The starting design was a nanobody modelled against a DUF2795 domain-containing protein from Labedella.

Target sequence: MTGADDRETETTRYLDDIAVFARGIAFPAARSDLLLQAILAHATPRLIGELRSLPDSVFADADALRGALRDR

Starting nanobody: QVQLQESGGGLVQAGGSLRLSCAASGNTFSILATGWYRQAPGKEREFVASISRRGSTNYADSVKGRFTISRDNAKNTVYLQMNSLKPEDTAVYYCAVVTYNPGGPDGFDEYWGQGTQVTVSS

Modelled complex:
């Protein structure tokens, strides 16, 4: 197993975590709503950190959120 | 270092109304957002509504149009006005806050109230 394969597996797991998280969100949602729900659901430190670094805006739907998190 | 006290629960007929209160004390300036969650017997705790420091609100689909979250900053209190109550709304209602804490393990802390029972009879 190479380092590139490990990174791809970790990235796939992260993207799956985003998809699961986004299914539980009532959109539109502000960054603070996302942080509230992620922290109280004990989401992974990576997801919480990425949410913290998002712009302080309102995300219209799951695709908008996933797009913002994927470009990280 | 935030304490939360819920109140306002009780028994009500279907179609009725209740107003829940969540009074916060302690380091309330650090609160990023306040939310209401509920847990019915045998079910997982679910999101109901939230209000951010800036006043942005969010609602679960099952309560939109019936429930309203609001905040009175002078009293450090968040309210949940629940109208057109249904038996499906029967649950223990919890308020929760997330606070910014740069010294904490994730940079945030969470605090929960003890819960208040809401029972809607048919």
């Amino acid at each position: 197993m190479t380092g590139a394969d490990d990174r791809e597996t970790e990235t796939t797991r992260y993207l799956d975590d985003i998809a699961v998280f986004a299914r539980g969100i009532a959109f539109p949602a502000a960054r603070s709503d996302l942080l509230l729900q992620a922290i109280l659901a004990h989401a992974t430190p990576r997801l919480i950190g990425e949410l913290r670094s998002l712009p302080d805006s309102v995300f219209a739907d799951a695709d908008a959120l996933r797009g913002a998190l994927r470009d990280r | 270092q935030v304490q939360l006290q819920e109140s306002g629960g009780g028994l009500v007929q279907a179609g009725g109304s209740l107003r829940l209160s969540c009074a916060a004390s302690g380091n309330t300036f650090s609160i990023l957002a306040t939310g209401w969650y509920r847990q019915a017997p045998g079910k997982e705790r679910e999101f109901v509504a939230s209000i951010s420091r800036r006043g942005s609100t969010n609602y679960a689909d099952s309560v939109k149009g019936r429930f309203t979250i609001s905040r009175d900053n002078a009293k450090n209190t968040v309210y949940l006005q629940m109208n057109s109550l249904k038996p499906e709304d029967t649950a223990v209602y919890y308020c929760a806050v997330v606070t910014y804490n740069p010294g904490g393990p994730d940079g945030f802390d969470e605090y929960w109230g003890q819960g208040t029972q809401v029972t809607v009879s048919s």

The nanobody covered a hydrophobic, largely helical patch. Its Tyr37, Ala96, Val98, Glu110 and Trp112 surrounded target Leu40, while Phe108 in CDR3 lay against target Ile39 and Ile48. CDR2 made polar contacts around target Ala26 and Asp33. All structures and binding effects described here were predicted by computation, and none was measured.

## Candidate 1: R54S+E110D

Binder Arg54 formed a salt bridge with target Asp56, while Glu110 touched target Leu40 and hydrogen-bonded to His42. With both shortened, the candidate was expected to be a weaker binder. It had no reliable pose. Aspartate may have been too short to reach target His42, although neither swap was tested alone.

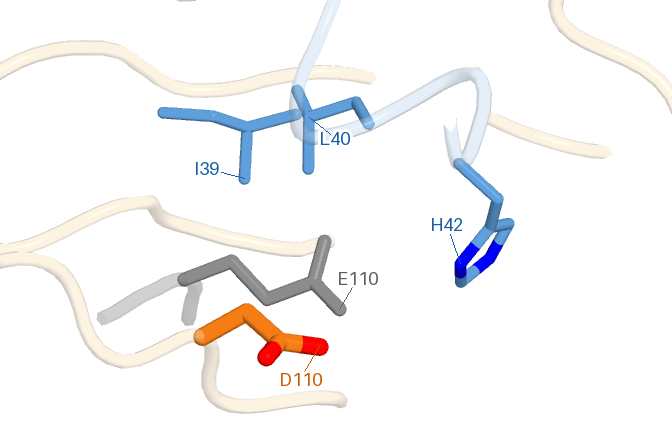
E110D is shown beside target Ile39, Leu40 and His42, with the old side chain gray, the new one orange and target residues blue. Each close-up shows one of several predicted models, with close polar atoms joined by dashes; only those that persist from model to model count as bonds in the text.

## Candidate 2: L32G+S56L

Leu32 in CDR1 rested on target Ser32 and Leu35, and Ser56 in CDR2 grazed target Ala30 and Asp33. A weaker binder was predicted, and its placement was uncertain. Glycine may have given up useful hydrophobic packing.

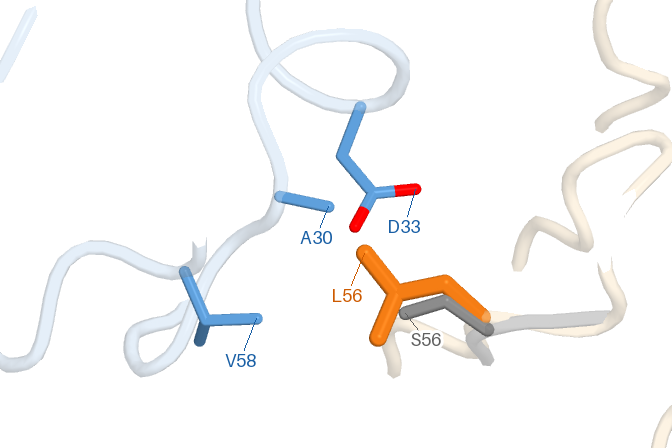
S56L is overlaid on the earlier pose near target Ala30, Asp33 and Val58.

## Candidate 3: T34L+N58K+Y59I

Binder Asn58 hydrogen-bonded to the target backbone at Ala26 and Pro28, whereas binder Thr34 and Tyr59 only brushed target Leu36 and Ala26, respectively. This candidate was expected to be a much weaker binder. No dependable complex emerged, perhaps because lysine could not reproduce the short amide's bonding geometry.

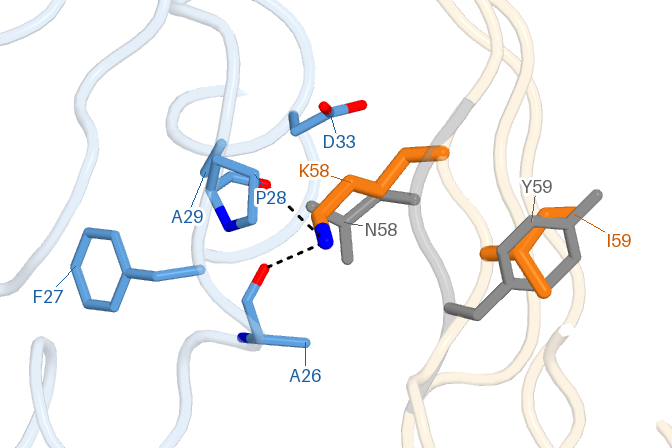
N58K+Y59I is shown near target Ala26, Pro28 and Asp33.

## Candidate 4: A33Y+S50G

Ala33 in CDR1 sat against target Leu36, and Ser50 in CDR2 hydrogen-bonded to target Asp33. The prediction was for a far weaker binder, without a settled pose. Tyrosine probably crowded the helix, and glycine removed a bonding hydroxyl.

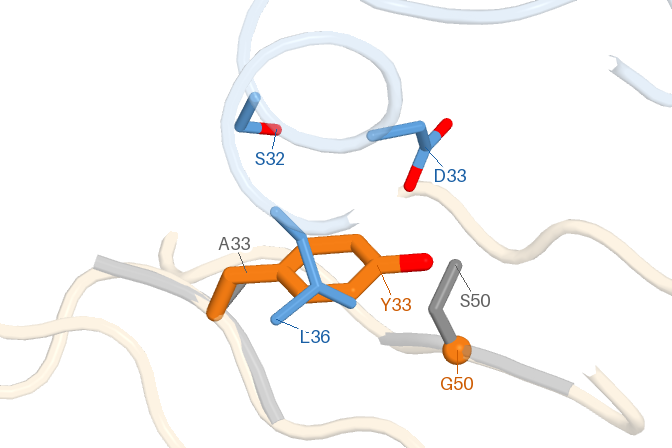
A33Y+S50G is overlaid on the earlier pose beside target Ser32, Asp33 and Leu36.

## Candidate 5: R54K+S56N

In CDR2, Arg54 paired with target Asp56, while Ser56 scarcely reached target Ala30 and Asp33. Expected to be a stronger binder, this candidate replaced the starting design as the current lead. Lys54 kept the salt bridge, Asn56 settled against target Ala30, and binder Asp106 gained contact with target Ile48. The larger asparagine plausibly filled space that serine had left open.

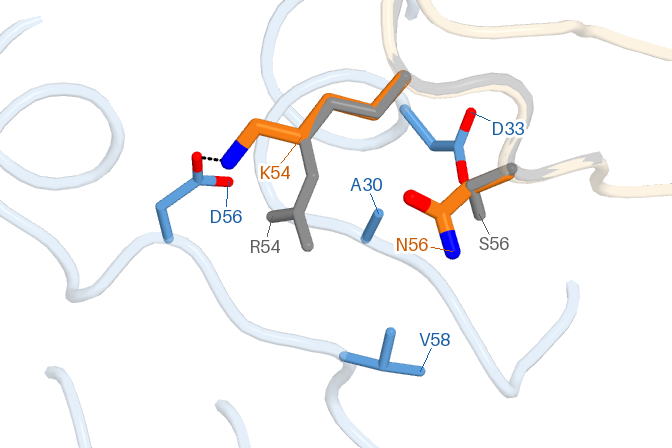
R54K+S56N is shown with target Ala30, Asp33 and Asp56.

## Candidate 6: N58S+F108W

Binder Asn58 held the target loop's backbone, and Phe108 contacted target Leu35, Ile39, Ile48 and Arg52. These swaps were expected to give a weaker binder than the current lead. Ser58 lost the backbone hydrogen bonds, and neither Trp108 nor binder Asp106 retained packing against target Ile48. Serine seemed too short and tryptophan ill-shaped for the patch, though their effects could not be separated.

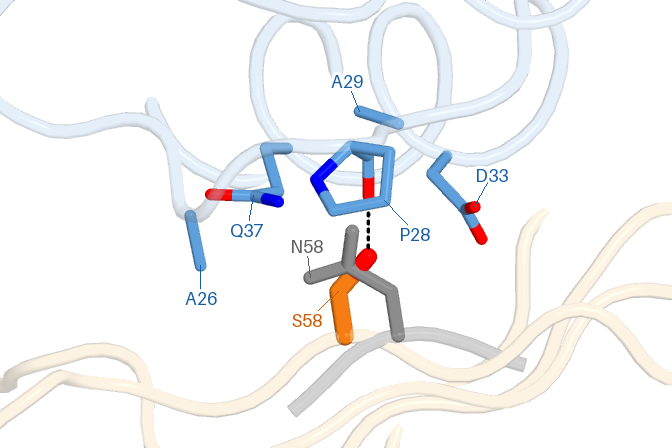
N58S is shown near target Ala26, Pro28 and Asp33.

## Candidate 7: V97F+F108Q

In CDR3, Val97 lightly touched target Leu36, while Phe108 covered the patch around target Ile39 and Ile48. A much weaker binder was expected, and it could not be placed reliably. Polar glutamine likely suited these aliphatic side chains poorly, and the bulk of Phe97 may have disturbed the loop.

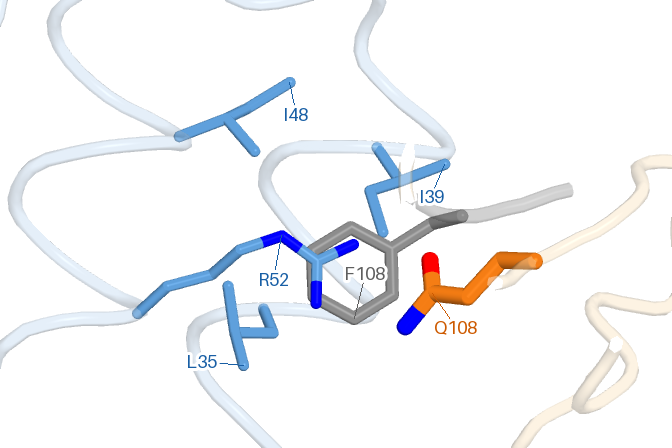
F108Q is shown with target Leu35, Ile39, Ile48 and Arg52.

## Candidate 8: A33S+K54S+F108Y

Binder Ala33 touched target Leu36, Lys54 paired with target Asp56, and Phe108 lay on the hydrophobic patch. The result was expected to be a stronger binder and became the current lead. Ser33 still touched target Leu36, Ser54 had no steady partner, and Tyr108 kept only target Ile39 and Ile48.

Elsewhere, binder Asn56 left target Ala30 and replaced binder Ser50 in hydrogen-bonding to target Asp33. Binder Asn58 lost its bond to target Pro28, and Glu110 added packing against target His42. The salt bridge was apparently dispensable here, but these mixed changes did not clearly explain the gain.

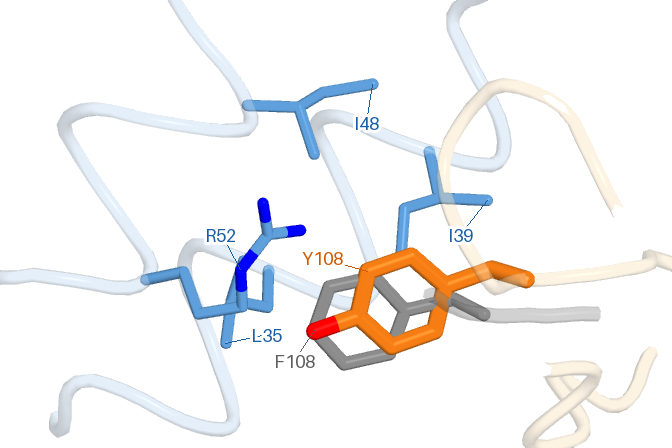
F108Y is shown with target Leu35, Ile39, Ile48 and Arg52.

## Candidate 9: D106I+Y108W

Binder Asp106 skimmed target Pro45, Ile48 and Arg52, while Tyr108 rested on target Ile39 and Ile48. The pair of swaps was predicted to make a far weaker binder, with no trustworthy pose. As in candidate 6, tryptophan's double ring may have fitted badly.

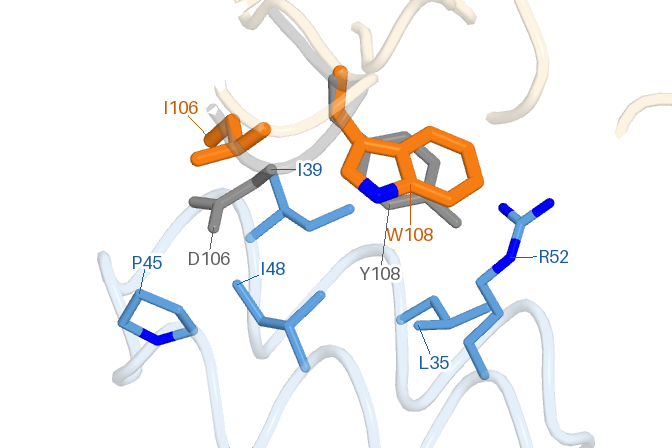
D106I+Y108W is shown near target Ile39, Pro45, Ile48 and Arg52.

## Candidate 10: G35Y+A96G

Gly35 in CDR1 made marginal contact with target Leu36, and Ala96 in CDR3 helped enclose target Leu40. This candidate was expected to bind far more weakly, and its position was unresolved. There was probably little room for tyrosine, while glycine removed a methyl group from the hydrophobic centre.

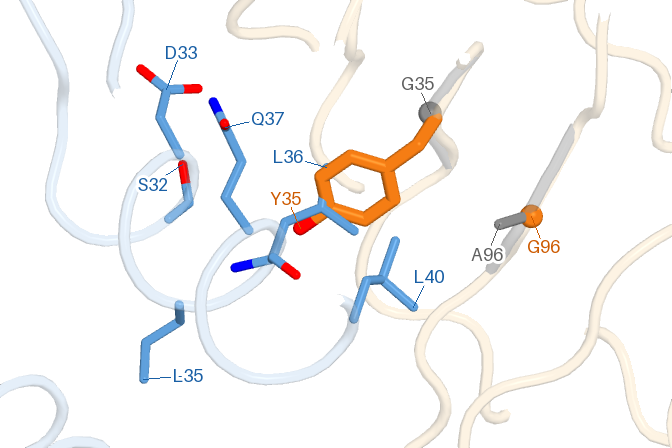
G35Y+A96G is overlaid on the earlier pose near target Leu36 and Leu40.

## Candidate 11: S52Q+Y108M

Binder Ser52 grazed target Ser32, and Tyr108 covered target Ile39 and Ile48. Replacing both gave a much weaker predicted binder that lacked a convincing pose. Flexible methionine, although hydrophobic, may have been a poor substitute for a flat ring.

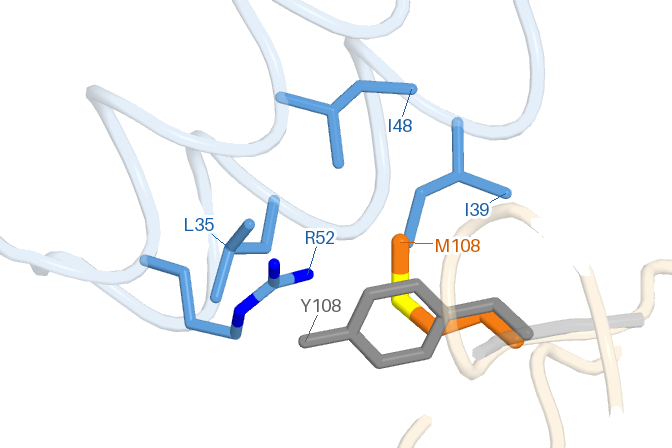
Y108M is overlaid on the earlier pose beside target Ile39 and Ile48.

## Candidate 12: D106Y+E110L

Binder Asp106 lay loosely by target Pro45, Ile48 and Arg52, while Glu110 touched target Leu40 and hydrogen-bonded to His42. The expectation was a far weaker binder. Its contacts could not be assigned, but leucine cannot form that side-chain hydrogen bond, which may have contributed.

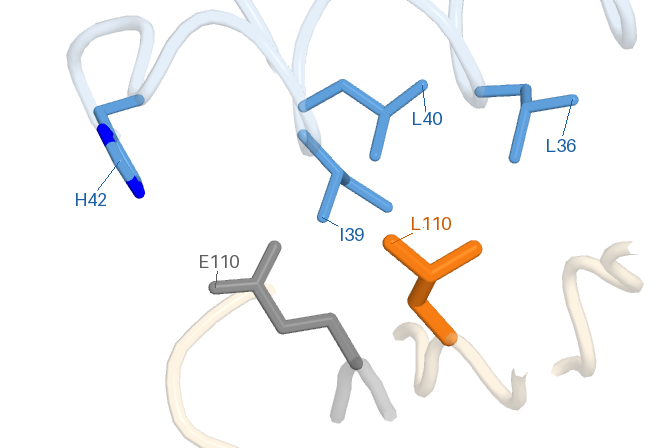
E110L is shown with target Leu36, Ile39, Leu40 and His42.

## Candidate 13: N58K+V98Y

Binder Asn58 bonded to the backbone of target Ala26, and Val98 nestled among target Leu36, Ile39 and Leu40. The candidate was expected to be a much weaker binder and had no well-defined pose. Lysine may again have disrupted backbone bonding, and tyrosine may have overfilled the valine's space.

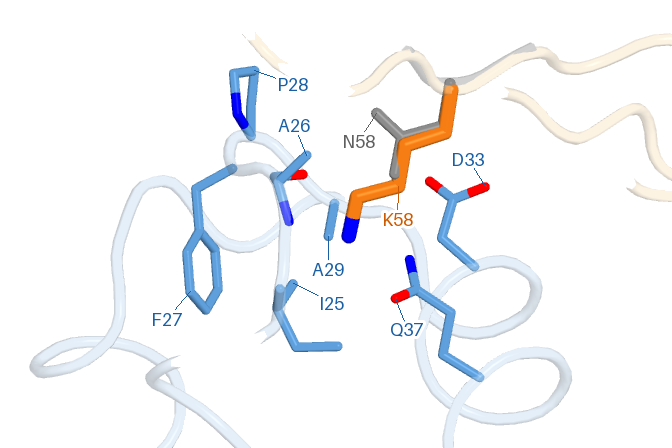
N58K is overlaid on the earlier pose near target Ala26, Pro28 and Asp33.

## Candidate 14: Y100R+D106S

Binder Tyr100, originally hydrogen-bonded to target Arg52, by now had no steady contact, and Asp106 only brushed target Pro45, Ile48 and Arg52. A stronger binder was expected, and it became the current lead. Arg100 lay against target Arg52 despite their like charges, Ser106 remained peripheral, and Tyr108 gained target Leu35. The added packing may have outweighed the repulsion.

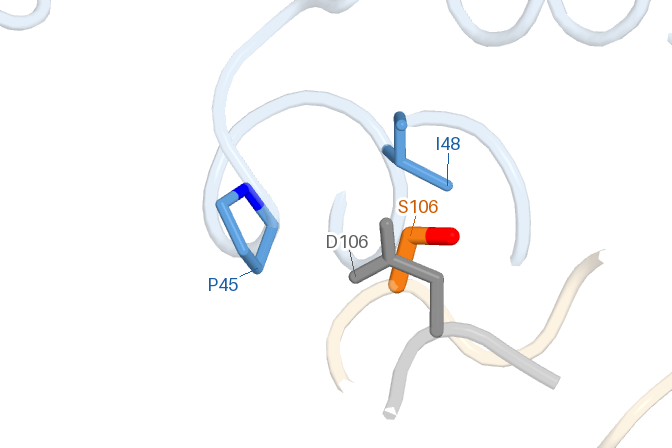
D106S is shown near target Pro45 and Ile48.

## Candidate 15: S33I+T57A+E110F

Binder Ser33 touched target Leu36, Thr57 had no stable partner, and Glu110 engaged target Leu40 and His42. Together, the swaps were expected to produce a far weaker binder, for which no reliable arrangement was found. Crowding by isoleucine and loss of the glutamate's hydrogen bond were both plausible causes.

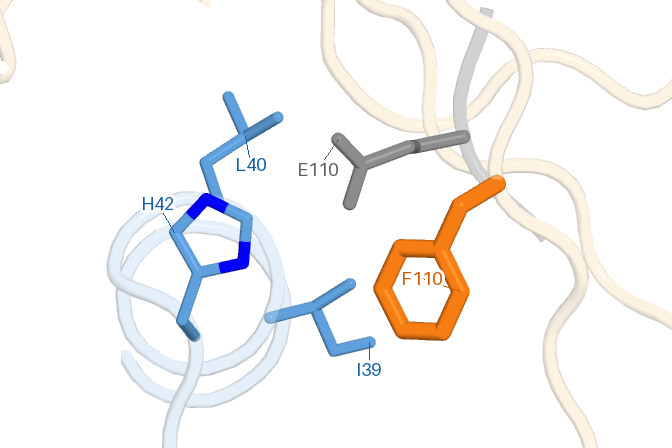
E110F is shown beside target Ile39, Leu40 and His42.

## Candidate 16: F29S+G104N

Neither Phe29 in CDR1 nor Gly104 in CDR3 touched the target consistently. This candidate was expected to be a stronger binder and was carried forward as the current lead. The new residues also lacked steady contacts, and binder Tyr108 lost target Leu35, so the contacts did not explain the improvement.

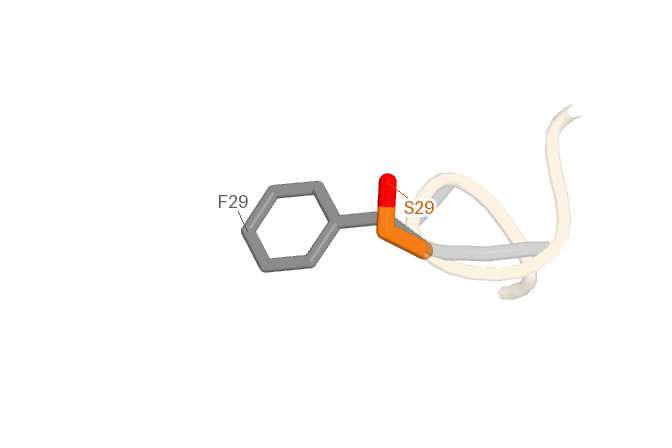
F29S is shown with no target residue close enough to be drawn.

## Candidate 17: S52D+Y59W+R100K

Binder Ser52 and Tyr59 grazed target Ser32 and Ala26, respectively, and Arg100 rested on target Arg52. The prediction was a weaker binder. Asp52 gained packing and a hydrogen bond with target Ser32, Trp59 stayed marginal, and Lys100 had no steady contact. A bond to target Asp33 also passed from binder Asn56 back to Ser50. Losing the arginine's packing may have cost more than the new bond supplied.

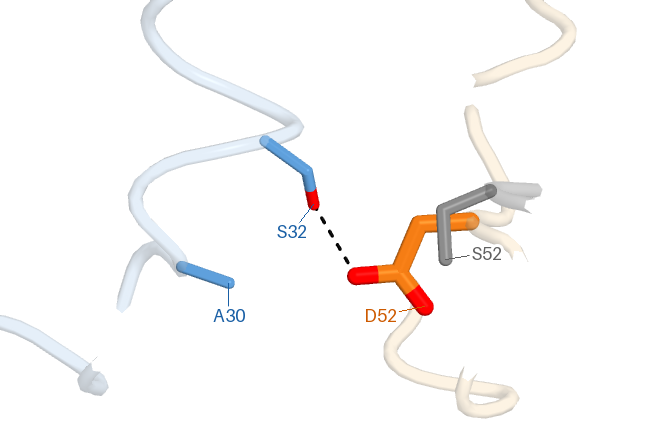
S52D is shown near target Ala30 and Ser32.

## The resulting design

Candidate 16 was the best overall and was expected to be a much stronger binder than the starting design. It carried F29S+A33S+R54S+S56N+Y100R+G104N+D106S+F108Y.

Final nanobody: QVQLQESGGGLVQAGGSLRLSCAASGNTSSILSTGWYRQAPGKEREFVASISRSGNTNYADSVKGRFTISRDNAKNTVYLQMNSLKPEDTAVYYCAVVTRNPGNPSGYDEYWGQGTQVTVSS

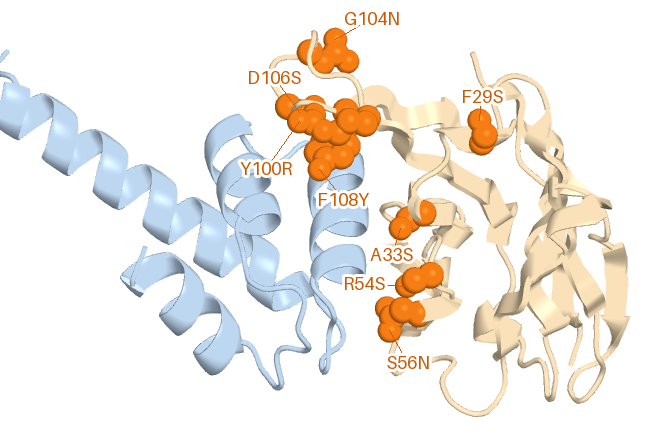
The whole final complex is shown with the target pale blue, the binder pale orange and side chains that differ from the start as orange spheres.

The predictions favored a close fit around target Leu36, Ile39 and Leu40, supplied by compact binder residues at 33, 96 and 98 and by framework Tyr37 and Trp112, with Phe47 against target Gln37. They also favored a single aromatic ring at binder position 108, over target Ile39 and Ile48. At the polar edges, the best design used Asn56 and Asn58 for target Asp33, Asn58 for the backbone of target Ala26, and Glu110 for target His42. Its Arg100 lay against target Arg52, and it needed no salt bridge to target Asp56.

The predictions disfavored candidates with bulky residues at binder positions 33, 35 or 98, replacements of Asn58 or Glu110, or tryptophan, glutamine or methionine at 108. Because every candidate combined swaps, these preferences for individual positions remained inferences.